Engineer: A lone tryptophan sits among many phenylalanines and leucines at this mostly helical site on MecI, a bacterial regulator of methicillin resistance.

The target sequence is MEKELTKVELQLMNVLWDKEAAFVNDILEALPDPKPAYNTVSTFMRILVNKGFVDYKAMGKSHQYFPLVSREAYMDYFLSGVKNTFFRGSFQSMLSFFAKKENLSKKQMDELIALLNENKR

The starting three-helix minibinder is EREREREREREFIMYVALAGFLAEAYVRRTGGSPREAFDLSYRVVMADSPEEARRRVSRIFRALLAAQ

The two are predicted to dock like this:
């Protein structure tokens, strides 16, 4: 599990994590409109198998897919990677961007900075 | 539009990073569990847009400010 999931791939994994096991049609029914084509979802499921996130059980002519990587395991990996990237990068730019978008007061900004500095250790 | 899409992706990832830091701070202050921190961060990751992600991060931050 060294590759990140794209947004579409994560959406499909969420459906699979909720269902525990699913055929492509089950996944399609859970996706919001407009729904992708069957073959599009089937192709993504094969990609997820190749990435090691999913496997399947043959059941007649259809494949029942199930996750190999738990929701928690992927999220721990993903969040750790994102936090490490921003810790090494522009931590201050991240704070400034959020504070501007939220129209934080100087007091709220200072509190945010203090809280996040507590986390650095 | 490609440039705008990349900017939205960077913004989303930034909110996810913030969520991770704030969720850990929140559970540390409230005596919560690592599971609670995971749940808070997960809600931000699964937001449908950068705007929703920002709102969910803001909710964590404001809950943290309200905690002792």

Analyst: Every structure here is predicted, and each change in binding is a computer model's judgment, with nothing measured.

Engineer: How does the binder fare with p.Ala17Asp/p.Leu18Tyr/p.Phe38Met?

Analyst: It underperforms badly in silico, with no reliable pose. In the starting design, binder Ala17 meets target Phe86, Leu18 meets target Phe98 and Leu116, and Phe38 meets target Glu72 and Met75. Burying a charge may be costly, but no swap is isolated.

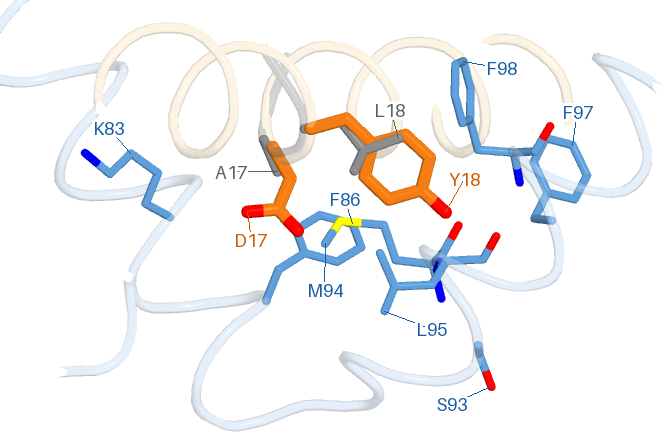
The p.Leu18Tyr/p.Ala17Asp swaps on the earlier pose near target Phe86 and Phe98, with old side chains gray, new ones orange and target residues blue. These views use one predicted model apiece and draw its polar contacts as dashes; only those that persist from model to model count as bonds in the text.

Engineer: What about p.Val45Met/p.Phe61Leu?

Analyst: The pair is predicted to strengthen binding, so it becomes the incumbent. On helix 2, the longer Met45 keeps target Met75 and Phe78 and reaches Leu10. On helix 3, Leu61 keeps target Leu104 and Leu112, adding Phe98 and Glu102. Either could be responsible.

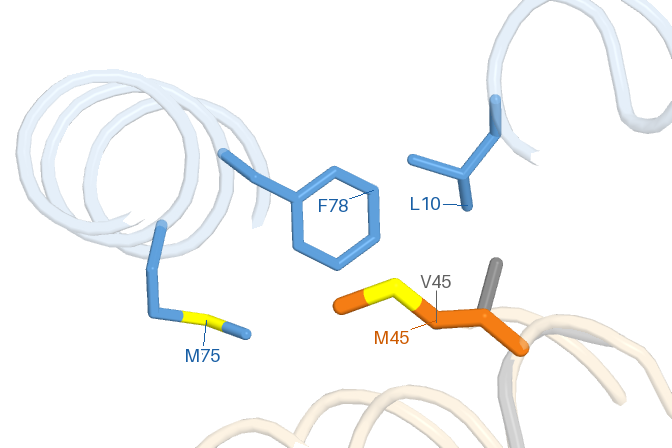
The p.Val45Met swap beside target Leu10, Met75 and Phe78.

Engineer: And p.Phe21Ala?

Analyst: It underperforms the incumbent in silico. From helix 1, the ring spans target Phe91, Leu95, Leu115, Leu116 and Asn119, whereas alanine reaches only Phe91. A methyl group probably leaves this hydrophobic space underfilled.

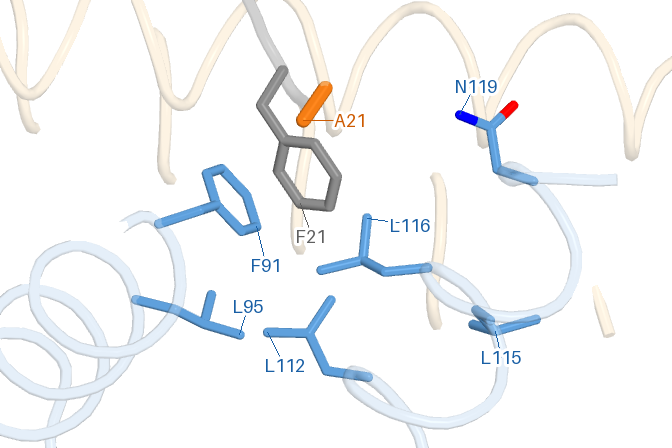
The p.Phe21Ala swap near target Phe91, Leu95, Leu115 and Leu116.

Engineer: What comes of p.Arg29Lys/p.Ser41Val/p.Met46Trp?

Analyst: Binding is predicted to weaken. Lys29 loses arginine's salt bridge to target Glu111, Val41 sits more firmly on target Met75, and Trp46 keeps target Lys7 while trading Leu10 for Gln11. The lost bridge is one possible cause.

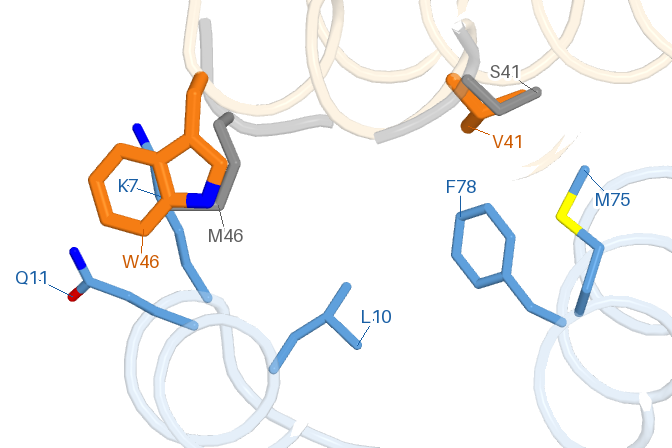
The p.Met46Trp/p.Ser41Val swaps with target Lys7, Leu10, Gln11 and Met75.

Engineer: How about p.Tyr15Trp/p.Phe38Thr?

Analyst: This design underperforms in silico, and its placement is uncertain. The incumbent's Tyr15 lies against target Phe98 and hydrogen-bonds to Lys101, while its Phe38 covers target Trp17, Arg71 and Met75. Tryptophan lacks the hydroxyl and threonine the broad ring, so either might hurt.

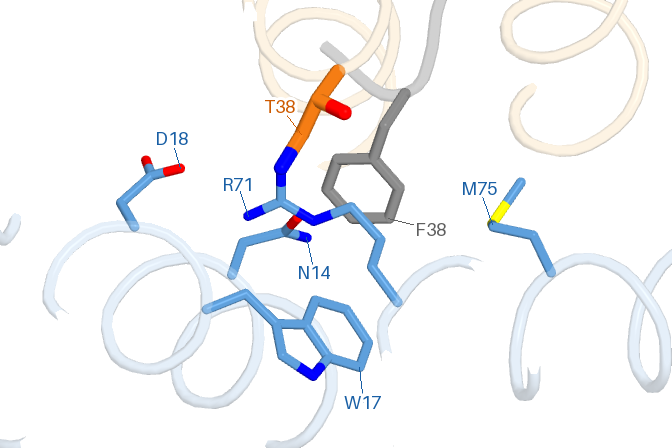
The p.Phe38Thr swap near target Trp17, Arg71 and Met75.

Engineer: What does p.Leu18Asp do?

Analyst: It is predicted to weaken binding sharply, leaving no dependable pose. The leucine nestles among target Phe91, Leu95 and Phe98. Aspartate would likely have to shed water there with nothing to offset its charge.

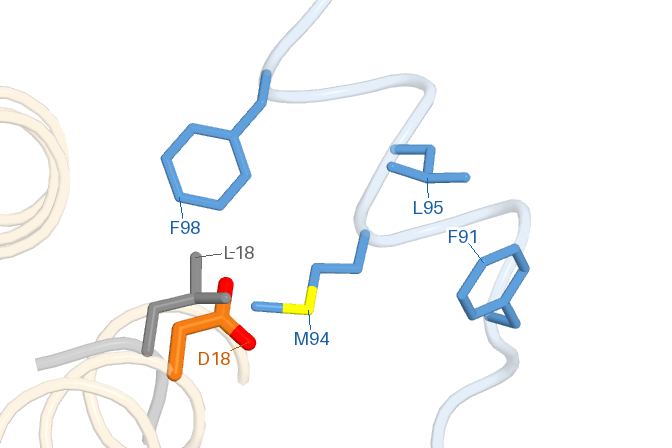
The p.Leu18Asp swap among target Phe91, Met94, Leu95 and Phe98.

Engineer: And p.Tyr42His, on helix 2?

Analyst: Histidine underperforms in silico. Tyrosine rests against target Leu10 and Asn14, which the smaller, more polar ring only grazes. The position seems to need that reach.

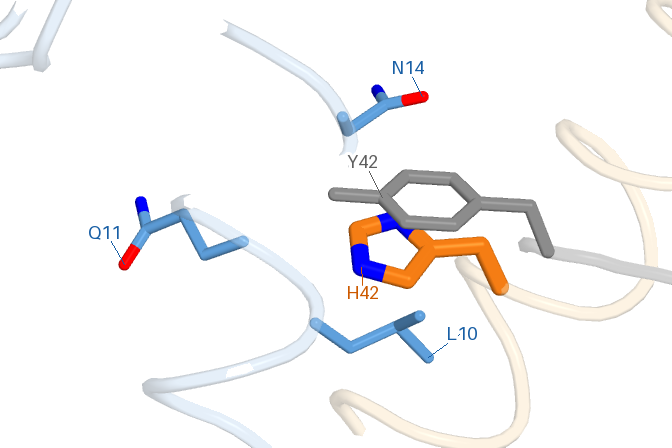
The p.Tyr42His swap beside target Leu10, Gln11 and Asn14.

Engineer: What happens with p.Ala17Gly?

Analyst: Predicted binding is about unchanged, and the incumbent stays. Alanine only brushes target Val82, Phe91 and Met94, and glycine still brushes the first two. The methyl group apparently contributes little.

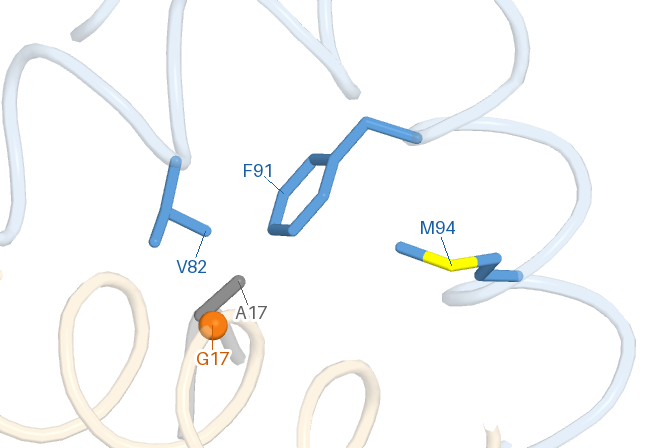
The p.Ala17Gly swap near target Val82, Phe91 and Met94.

Engineer: How does p.Phe21Leu/p.Tyr42Lys/p.Met45Leu compare?

Analyst: It underperforms in silico, without a trustworthy pose. The swaps alter the binder's ring beside target Phe91, its tyrosine on target Leu10 and Asn14, and its methionine on target Leu10, Met75 and Phe78. Losing the tyrosine would echo the histidine result, but the effects cannot be separated.

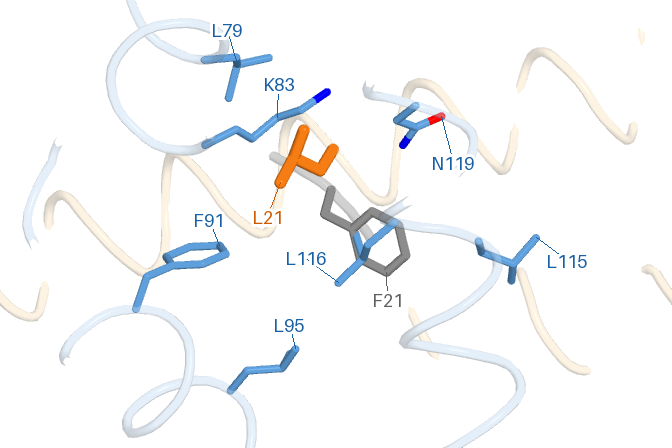
The p.Phe21Leu swap near target Lys83, Phe91, Leu95 and Leu116.

Engineer: And p.Leu18Met/p.Gly20Asn?

Analyst: Together they are predicted to weaken binding. Met18 keeps target Leu95 and Phe98 but trades Phe91 for Met94. Asn20 meets target Leu79, where glycine has no stable partner. An amide against leucine may be a poor match, though the methionine could also be at fault.

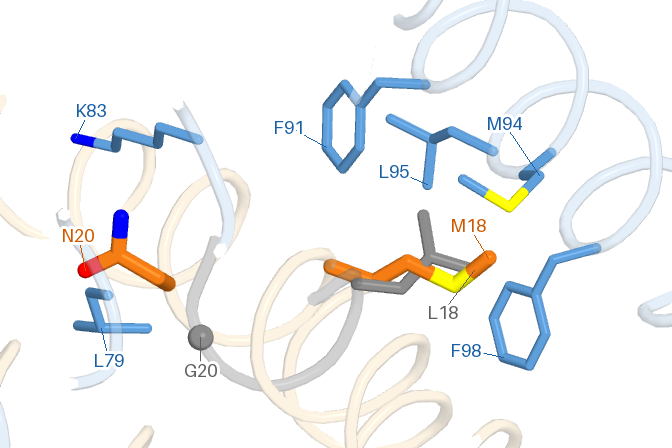
The p.Leu18Met/p.Gly20Asn swaps with target Leu79, Phe91, Met94 and Phe98.

Engineer: What of p.Arg29Glu/p.Arg35Leu/p.Leu65Phe?

Analyst: The incumbent outperforms it in silico. Binder positions 29 and 35 lose salt bridges to target Glu111 and Asp18, respectively, and Glu29 approaches the like-charged target Glu118. Phe65 keeps target Gln108 but trades Leu104 for Glu111. Poorer charge pairing is a plausible explanation.

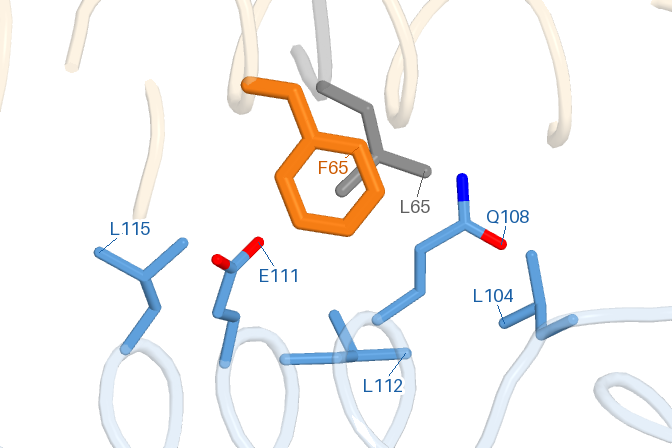
The p.Leu65Phe swap near target Leu104, Gln108 and Glu111.

Engineer: Does p.Arg54His change anything?

Analyst: It roughly ties in silico and is not kept. This helix 3 arginine forms a salt bridge with target Glu102 and hydrogen-bonds to the backbone of Lys101, but sits near that lysine's positive charge. Histidine hydrogen-bonds to target Glu102 and leans on Phe98 and Lys101, so gains and losses may cancel.

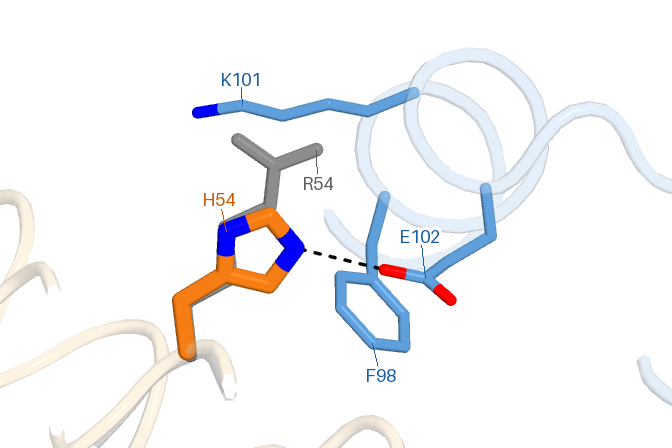
The p.Arg54His swap beside target Phe98, Lys101 and Glu102.

Engineer: And p.Phe38Pro?

Analyst: Weaker binding is predicted. Proline keeps target Arg71 but loses Trp17 and Met75. It offers far less surface than the ring and may also distort helix 2.

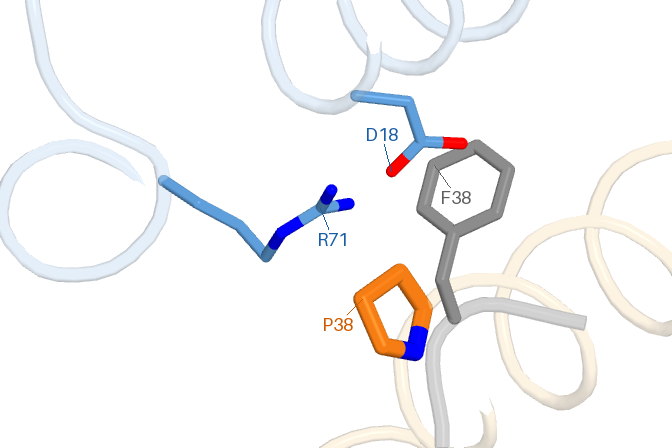
The p.Phe38Pro swap near target Asp18 and Arg71.

Engineer: What about p.Phe21Leu by itself?

Analyst: It outperforms the incumbent in silico and replaces it. Leucine touches less than the ring, keeping target Phe91 and adding Lys83, while binder Glu24 gains a salt bridge to that lysine. Given the alanine result, a medium hydrophobic side chain may fit best. The earlier triple's loss probably involves its other swaps.

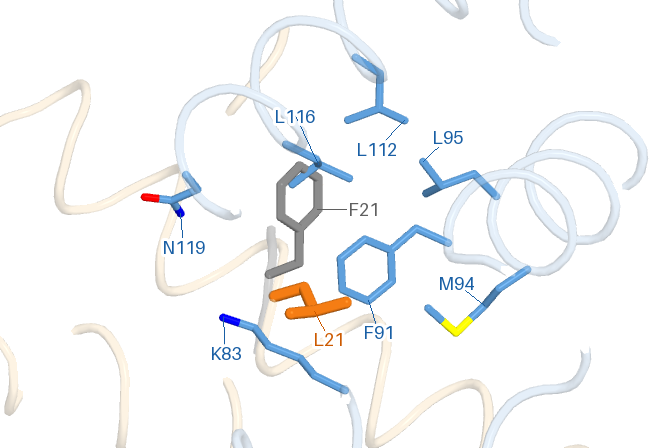
The p.Phe21Leu swap with target Lys83, Phe91, Leu95 and Leu116.

Engineer: How does p.Met46Gln fare?

Analyst: It is predicted to weaken binding greatly. Methionine, at the end of helix 2, lies against target Lys7, while the similarly sized but polar glutamine finds no lasting partner. Binder Phe38 also loses target Trp17, and binder Ser41 loses target Met75, suggesting the helix loosens. The contacts only partly explain so large a drop.

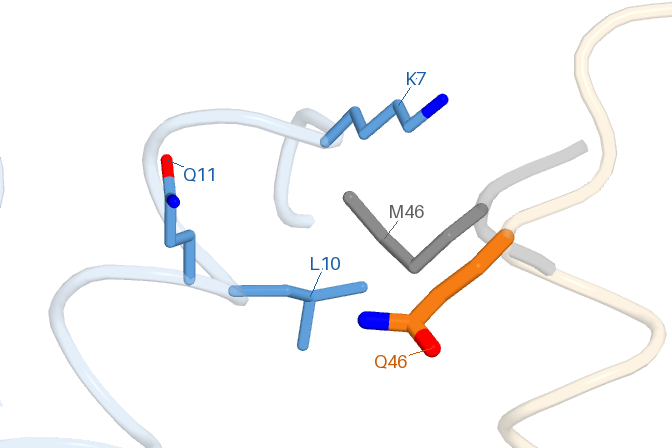
The p.Met46Gln swap near target Lys7, Leu10 and Gln11.

Engineer: And p.Met14Ala/p.Glu24Leu, both on helix 1?

Analyst: That pair underperforms in silico. Ala14 keeps target Met94 but loses Phe97. Leu24 still touches target Leu79 and Lys83 but cannot form glutamate's salt bridge to the lysine. Either loss could matter.

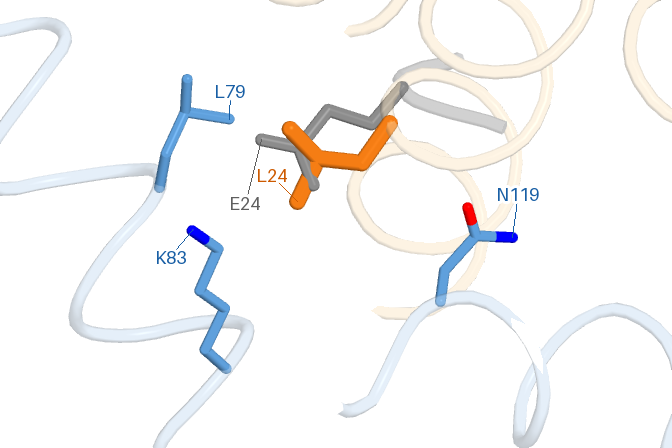
The p.Glu24Leu swap near target Leu79, Lys83 and Asn119.

Engineer: What does p.Glu24Lys/p.Leu61Arg/p.Leu65Phe give?

Analyst: It outperforms in silico by a wide margin and becomes the incumbent. Lys24 pairs with target Asp76 instead of Lys83 and touches Leu116. Arg61 gives up target Phe98 and Leu112, keeps Leu104 and forms a salt bridge with Glu102. Phe65 keeps target Gln108 and trades Glu111 for Leu104. Binder Met14 also shifts toward target Phe86 and Phe98. Charge pairing may help, but no single swap can claim the gain.

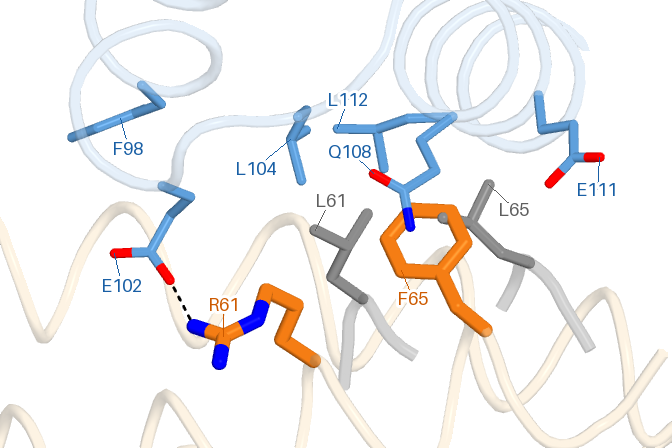
The p.Leu61Arg/p.Leu65Phe swaps with target Glu102, Leu104 and Gln108.

Engineer: And p.Arg43Asn?

Analyst: Predicted binding hardly moves, so the incumbent stands. Neither side chain at this helix 2 position holds a contact with the target, which likely explains the tie.

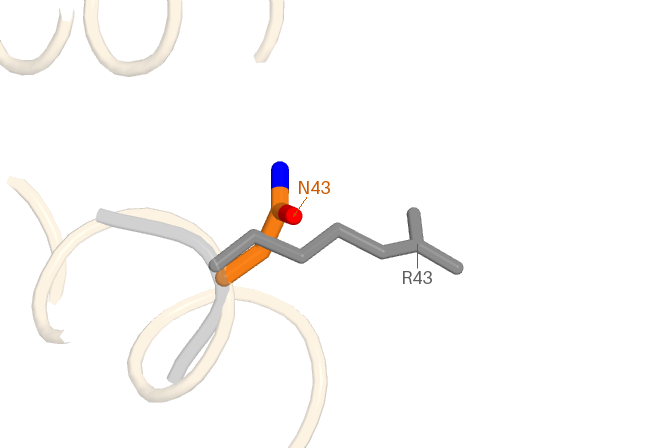
The p.Arg43Asn swap, with no target residue near enough to draw.

Engineer: Which design is best overall?

Analyst: The one carrying p.Phe21Leu/p.Glu24Lys/p.Val45Met/p.Phe61Arg/p.Leu65Phe relative to the start, which it far outperforms in silico, with a confidently modelled interface.

Its sequence is EREREREREREFIMYVALAGLLAKAYVRRTGGSPREAFDLSYRVMMADSPEEARRRVSRIRRALFAAQ

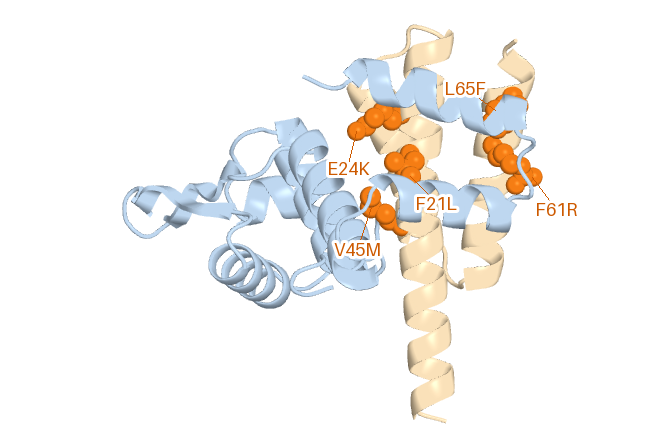
The final complex, with the target pale blue, the binder pale orange and side chains that differ from the start as orange spheres.

Engineer: So what does this target want from a binder?

Analyst: The predictions favor hydrophobic side chains on helix 1, with binder Leu18 against target Phe98 and a medium-sized Leu21 among target Leu79, Phe91, Met94 and Leu116. On helix 2 they favor binder Phe38 over target Trp17 and Met75, binder Tyr42 on target Leu10 and Asn14, and binder Met46 on target Lys7.

Binder Met45 and Phe65 add packing, and binder Lys24, Arg29, Arg35 and Arg61 pair with target Asp76, Glu111, Asp18 and Glu102, respectively, though none is tested alone. Binder positions 17, 43 and 54 tolerate the single swaps tried. The predictions argue against burying a charge at binder position 18, shrinking 21 to alanine, placing proline at 38, or putting histidine at 42 or glutamine at 46.